The binding site considered here, on the IS21-like element helper ATPase IstB, poses a problem of mixed chemistry. Aromatic and aliphatic side chains lie alongside charged ones, and a 79-residue helical minibinder must accommodate both. All complexes are computer models, so every outcome is a prediction rather than a measurement.

Target sequence: MLLRVLKLPTIARHADEIAAIAERDGWTFGHYLRHLIVLELEERKRRRIERNQRDSDLPGEKTLATLDRRRLPPAVAKLLPTLCEGAFLDRGDNVLLFGLPGRGKTHVVCAIGHELIRRGHRVLFTPTYALVQRLLAAKRDLRLEKELDTIDHFDAVILDDIGYVQQNRDEMEVLFTFLAARYERRSVLITSNLVFSEWNRIFKDPMTTAAAIDRLVHHATILEMAGPSIRAEAARKEATTALTTTTPTTTTPEPQPSTMEVGEM

Starting binder, the initial baseline: SRDFNILDAVMFLVFFPHIPEEEQEKIYRRSGLTPAEMLDLVVRQFEANARGEAIPLTPEEKRKAREFKRLFFDYMLNR

Predicted structure:
Amino acid sequence: MLLRVLKLPTIARHADEIAAIAERDGWTFGHYLRHLIVLELEERKRRRIERNQRDSDLPGEKTLATLDRRRLPPAVAKLLPTLCEGAFLDRGDNVLLFGLPGRGKTHVVCAIGHELIRRGHRVLFTPTYALVQRLLAAKRDLRLEKELDTIDHFDAVILDDIGYVQQNRDEMEVLFTFLAARYERRSVLITSNLVFSEWNRIFKDPMTTAAAIDRLVHHATILEMAGPSIRAEAARKEATTALTTTTPTTTTPEPQPSTMEVGEM
Amino acid sequence: SRDFNILDAVMFLVFFPHIPEEEQEKIYRRSGLTPAEMLDLVVRQFEANARGEAIPLTPEEKRKAREFKRLFFDYMLNR
Repeated sequence: MLLRVLKLPTIARHADEIAAIAERDGWTFGHYLRHLIVLELEERKRRRIERNQRDSDLPGEKTLATLDRRRLPPAVAKLLPTLCEGAFLDRGDNVLLFGLPGRGKTHVVCAIGHELIRRGHRVLFTPTYALVQRLLAAKRDLRLEKELDTIDHFDAVILDDIGYVQQNRDEMEVLFTFLAARYERRSVLITSNLVFSEWNRIFKDPMTTAAAIDRLVHHATILEMAGPSIRAEAARKEATTALTTTTPTTTTPEPQPSTMEVGEM
Repeated sequence: SRDFNILDAVMFLVFFPHIPEEEQEKIYRRSGLTPAEMLDLVVRQFEANARGEAIPLTPEEKRKAREFKRLFFDYMLNR
């Protein structure tokens, strides 16, 4: 059938059935044609989303629907709708969630990942250790560049728990190579716990280091977003919404040191 | 080619501790940053980012931070 050669299998399956409906209901030829094209486009979108979901490795349970938005820090809650829209992917902007353990960082980035897939984007979720092992295997097999190219197909890569205890130079090198390859060209979403024990090795002065750590911990939870451009876009969209509709401002409770979840307030 | 940003601070915190101490000291010395100045830059970067603000760096701080970043990346990627 010519329609399958043209990659129009949905039209090929339904054209006769819809033609009978069109004749019964008195559709114009233009209406019939538009209906078939819309049907093909919707099925293509559904198949793409299914494939991207399969390829993502995202935890299925960590979605916007399961996220307790009332426990989000105000800054995260304000940016979440803009991040879920995915315009930052066009700029190659990054999303960084840094904070204390148990603050719901993984849930937030996974929820964003699911929303990006719904919008047709290709997302990969991987624990950092798993990515490192994948890249080490590729390097051992003399195919590291090919593996990096394969991963480069993803519009967004979510690295869960970066910077958690890495002991081997080869592990650090392949992870750094991956990040440098995507740097300012493609987006990464990164979660990390603050690991203060390593700071003495970096800064060489225990008293100054302890003072700096105390400043950061004093803020309770530190969730950080990449780039002023994302914040500028969120502010622009907020202003546009205020001009076109009257919508109650979402209120975010102050963060607590227990559980953190993402949502609109 | 870019100024030192929040992603650079994260990459520094994650990767720099694993550079041999002699090489760390060369990077500090050649960039003109001290460890105390680098600590201050990192903390200011996190604090400014938490407020949704760009970090205000002096021209000298920008120059030193760019050179530090160049030396650090050169070491990690190709020496």

## Candidate 1: positions 8, 43 and 49

Mutating the binder's aspartate 8 to phenylalanine, valine 43 to isoleucine and asparagine 49 to glutamine makes predicted binding much stronger. In helix 1, Phe8 gives up the aspartate's hydrogen bond to target Tyr183 but still packs against it. In helix 3, Ile43 extends the valine's contacts with target Ala212 and Leu216 to Trp199 and Arg215, while the longer Gln49 gains a hydrogen bond to the backbone of target Leu96. Greater reach and nonpolar burial plausibly help, though the contributions cannot be separated. This candidate becomes the baseline.

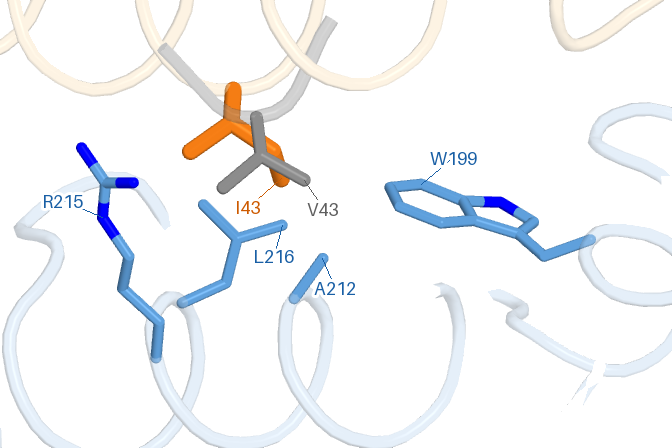
Valine 43 to isoleucine beside target Trp199, Ala212, Arg215 and Leu216, with the old side chain gray, the new one orange and target residues blue. Only one of the repeated predictions is pictured each time, with dashes for its possible hydrogen bonds; only those that persist from model to model count as bonds in the text.

## Candidate 2: positions 12 and 77

With phenylalanine 12 changed to valine and leucine 77 to glutamine, the design outperforms the baseline in silico. Phe12 lay against target Ile202 and Phe203, whereas valine only grazes Ile202. In helix 4, Gln77 retains the leucine's contact with target Phe176 but leaves Thr177 and Ala180. Reduced packing does not explain the gain. Both mutations are carried into the new baseline.

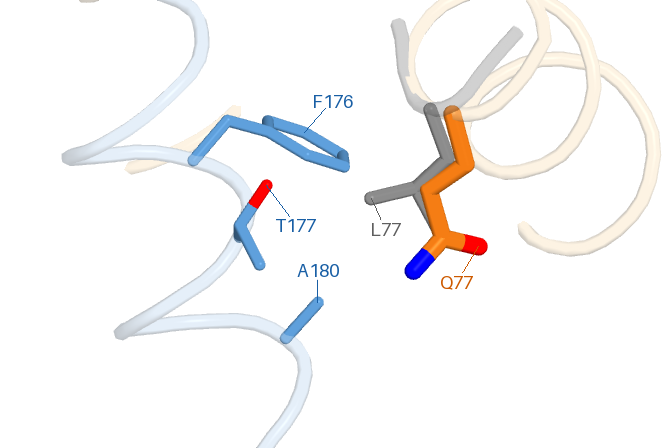
Leucine 77 to glutamine, with target Phe176, Thr177 and Ala180.

## Candidate 3: positions 24, 43 and 46

Changing glutamine 24 to tryptophan, isoleucine 43 to glutamate and phenylalanine 46 to leucine greatly weakens predicted binding, and no reliable complex emerges. In the baseline, Gln24 hydrogen-bonds to target Lys204, and Phe46 rests on target Leu96, Phe98, Trp199 and Leu216. Placing a charge at the largely nonpolar seat of Ile43 while shrinking its neighbour is probably costly.

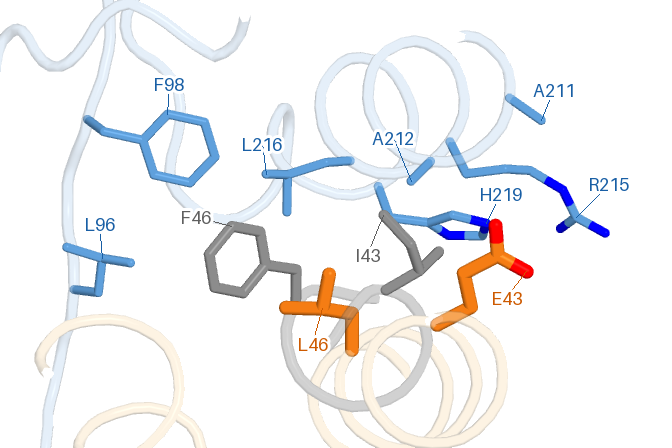
Phenylalanine 46 to leucine and isoleucine 43 to glutamate, near target Leu96, Phe98, Ala212, Arg215 and Leu216.

## Candidate 4: positions 2, 10 and 76

The candidate combining arginine 2 to lysine, valine 10 to isoleucine and methionine 76 to phenylalanine underperforms in silico. Positions 2 and 76 keep their target partners, Glu184 and Phe176. Ile10 holds target Leu96 but loses the valine's contact with Ile162, and the binder's Gln49 disengages from Leu96. The extra bulk may disturb a close fit.

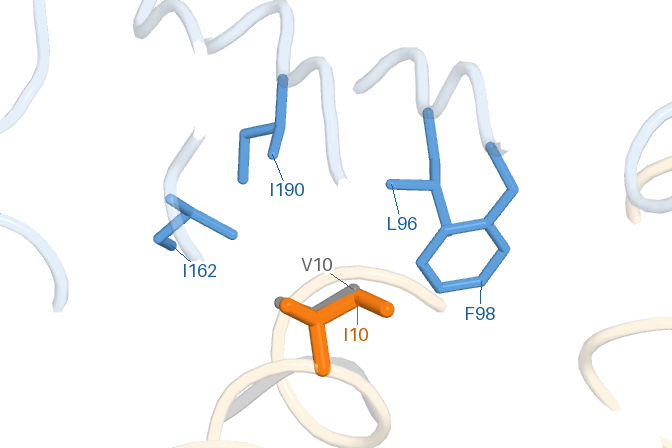
Valine 10 to isoleucine among target Leu96, Phe98, Ile162 and Ile190.

## Candidate 5: positions 8, 51 and 69

Predicted binding is far weaker after mutating phenylalanine 8 to tyrosine, arginine 51 to phenylalanine and lysine 69 to arginine. Tyr8 still packs against target Tyr183, and Arg69 adds a hydrogen bond to it while preserving the salt bridge to target Glu184. Position 51, formerly brushing target Leu79, now meets His219. However, the binder's Asn5 loses its hydrogen bond to Tyr183 and Phe73 its packing there, suggesting that new contacts displace useful ones.

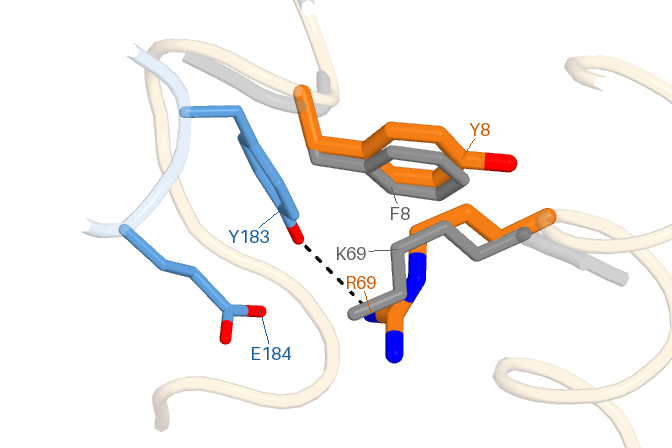
Lysine 69 to arginine and phenylalanine 8 to tyrosine, beside target Tyr183 and Glu184.

## Candidate 6: positions 16, 35 and 51

Phenylalanine 16 to tryptophan, proline 35 to serine and arginine 51 to methionine together give weaker predicted binding. Trp16 scarcely reaches target Ile202, on which the phenylalanine rested. Ser35 exchanges the proline's packing against target Phe203 and Lys204 for a hydrogen bond to the Phe203 backbone, and Met51 finds no stable partner. The binder shifts, and its Pro17 loses a backbone hydrogen bond to target Arg201. The new polar contact apparently fails to compensate.

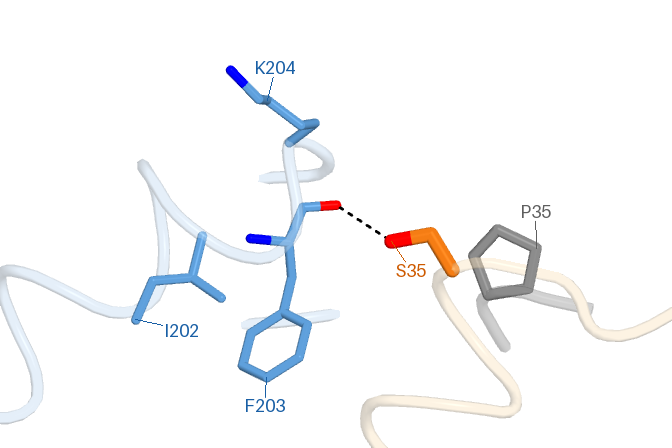
Proline 35 to serine, with target Ile202, Phe203 and Lys204.

## Candidate 7: positions 13, 15 and 76

Mutating leucine 13 to serine, phenylalanine 15 to tryptophan and methionine 76 to phenylalanine yields a design that underperforms severely in silico, without a dependable binding mode. In the baseline, Leu13 meets target Trp199 and Phe203, while Phe15 sits against target Met172, Leu175, Phe176 and Leu179. Serine probably covers too little nonpolar surface, and tryptophan may fit poorly.

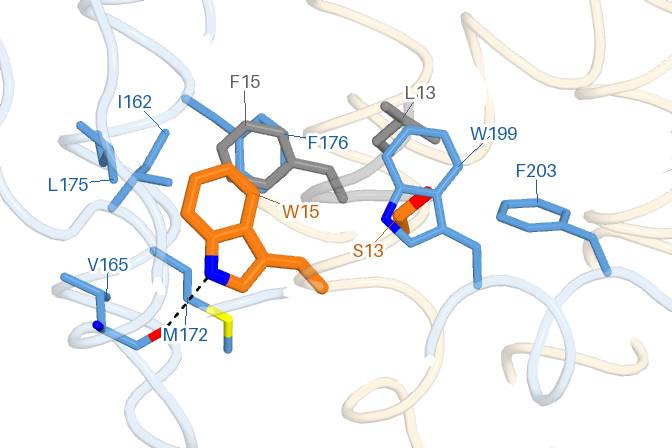
Phenylalanine 15 to tryptophan and leucine 13 to serine, near target Met172, Leu175, Phe176, Trp199 and Phe203.

## Candidate 8: positions 35, 50 and 76

Predicted binding weakens with proline 35 changed to valine, alanine 50 to tryptophan and methionine 76 to tyrosine. Trp50 packs against target Val76 and Phe98, where alanine made only glancing contacts nearby. Tyr76 stays on target Phe176, and Val35 keeps target Phe203 but loses Lys204. Although salt bridges appear elsewhere, the binder's Phe16 leaves target Ile202 and Pro17 loses its hydrogen bond, which may outweigh the additions.

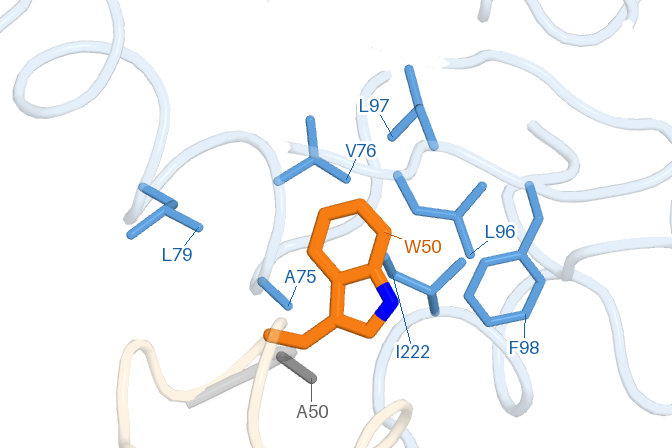
Alanine 50 to tryptophan, with target Ala75, Val76, Leu79 and Phe98.

## Candidate 9: positions 46, 47 and 52

A design carrying phenylalanine 46 to histidine, glutamate 47 to lysine and glycine 52 to leucine falls far below the baseline in silico and cannot be placed with confidence. Histidine brings polarity to a hydrophobic contact, and lysine would put a like charge beside target Arg215, the glutamate's salt-bridge partner. Either could be responsible, as could replacing the flexible loop glycine near target Leu79.

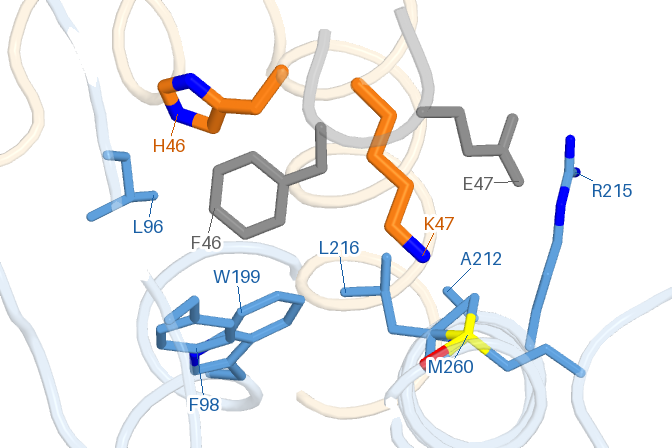
Phenylalanine 46 to histidine and glutamate 47 to lysine, laid onto the earlier design's pose near target Phe98, Trp199, Arg215 and Leu216.

## Candidate 10: positions 15 and 46

Changing phenylalanine 15 to valine and phenylalanine 46 to leucine leaves predicted binding much weaker. Val15 retains target Met172 and Phe176 but no longer reaches Leu175 or Leu179. Leu46 keeps target Phe98 and Leu216 but loses Leu96 and Trp199. Both replacements are hydrophobic, so size and shape appear to matter as well.

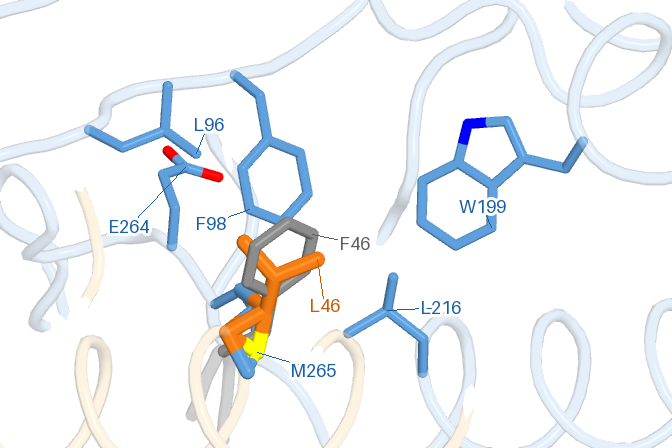
Phenylalanine 46 to leucine among target Leu96, Phe98, Trp199 and Leu216.

## Candidate 11: positions 17 and 47

Proline 17 to isoleucine, paired with glutamate 47 to methionine, underperforms by a wide margin in silico. Ile17 preserves the proline's contacts with target Glu198, Arg201 and Ile202, including the backbone hydrogen bond. Met47 touches target His219 but forfeits the salt bridge to Arg215. That loss is a likely cause, although the proline's rigidity may also matter.

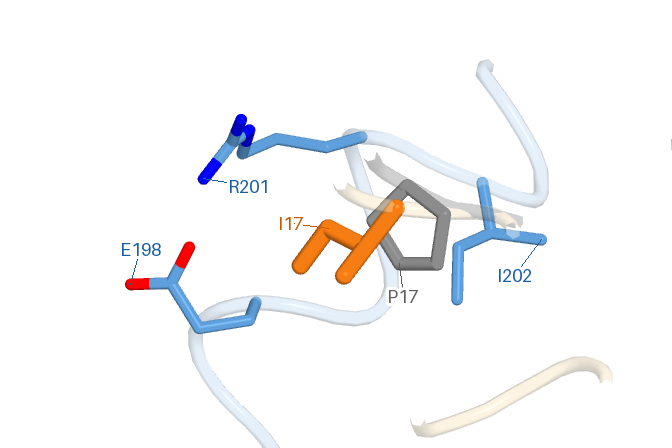
Proline 17 to isoleucine, beside target Glu198, Arg201 and Ile202.

## Candidate 12: positions 15 and 76

Much weaker binding is predicted for phenylalanine 15 to leucine combined with methionine 76 to phenylalanine. Like valine, Leu15 loses target Leu175 and Leu179, again suggesting an underfilled site. Phe76 remains on target Phe176, but its effect is not isolated. The hydrogen bonds from the binder's Asn5 and Gln49 also disappear.

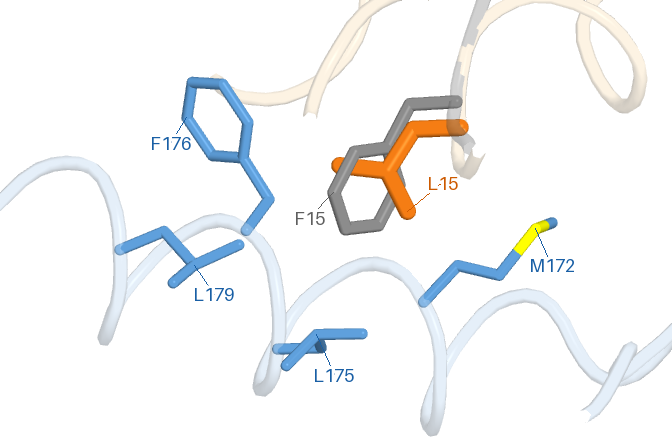
Phenylalanine 15 to leucine, with target Met172, Leu175, Phe176 and Leu179.

## Candidate 13: positions 13, 17 and 77

With leucine 13 mutated to tryptophan, proline 17 to lysine and glutamine 77 to arginine, the design underperforms heavily in silico. Trp13 keeps target Trp199 but trades Phe203 for Phe98 and Ser192. Lys17 gains a salt bridge to target Glu198, while Arg77 leaves target Phe176 and merely skims Ala180. The binder shifts, perhaps to accommodate the indole. Taken with the serine variant, this suggests that position 13 suits a medium-sized hydrophobe.

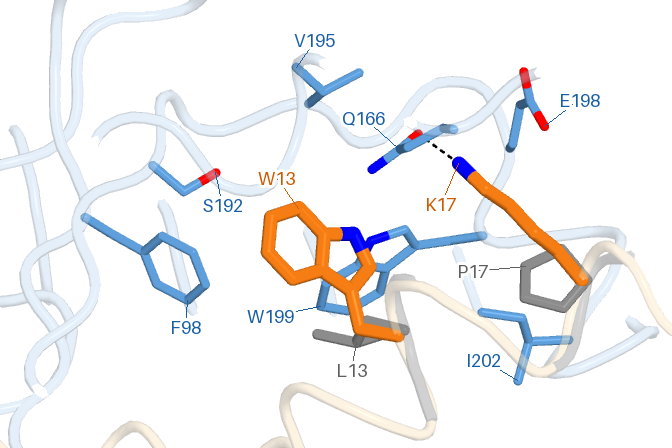
Leucine 13 to tryptophan and proline 17 to lysine, near target Phe98, Ser192, Glu198, Trp199 and Ile202.

## Candidate 14: positions 16, 21 and 38

Phenylalanine 16 to aspartate, glutamate 21 to aspartate and methionine 38 to tyrosine sharply weaken predicted binding and leave the binder's placement uncertain. In the baseline, Phe16 and Met38 cover target Ile202 and Phe203, respectively, while Glu21 lightly touches target Lys204. A carboxylate and a bulkier phenol probably suit this nonpolar patch poorly.

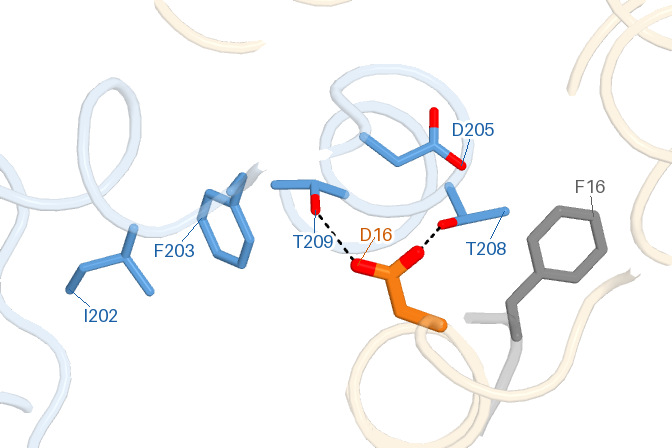
Phenylalanine 16 to aspartate, near target Ile202, Phe203 and Asp205.

## What the predictions favor

Candidate 2 is the best design overall, with a confidently modelled interface and much stronger predicted binding than the starting binder. It carries Phe8, Val12, Ile43, Gln49 and Gln77.

Final sequence: SRDFNILFAVMVLVFFPHIPEEEQEKIYRRSGLTPAEMLDLVIRQFEAQARGEAIPLTPEEKRKAREFKRLFFDYMQNR

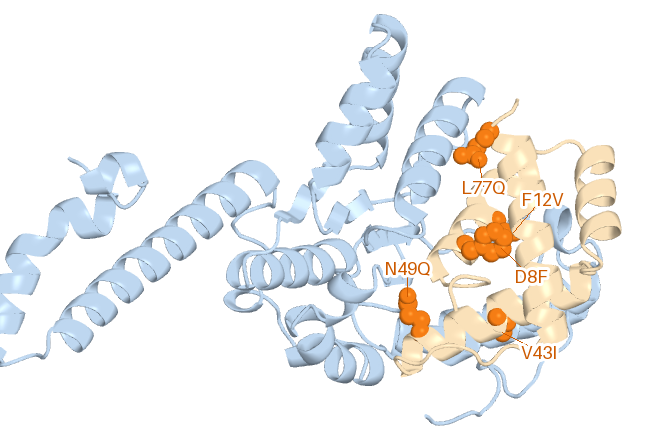
The final complex, with the target pale blue, the binder pale orange and side chains that differ from the start as orange spheres.

Because mutations came in groups, preferences at individual positions remain inferences. The predictions favor a closely fitted hydrophobic centre: phenylalanine at binder position 15 against target Met172, Leu175, Phe176 and Leu179, and leucine at 13, isoleucine at 43 and phenylalanine at 46 around target Trp199. The binder's Phe16, Pro17, Pro35 and Met38 cover the region around target Ile202 and Phe203, while Phe8 packs on target Tyr183 and Met76 on target Phe176.

Around this centre, the models favor an acidic side chain at binder position 47 for target Arg215, a glutamine at 49 to reach the target's Leu96 backbone, and a hydrogen bond from Asn5 to target Tyr183. They argue against charged or polar groups on the nonpolar patches, smaller side chains at 15 and 46, tryptophan at 13, 15 or 16, aromatic rings at 76, and new peripheral contacts gained at the expense of established ones.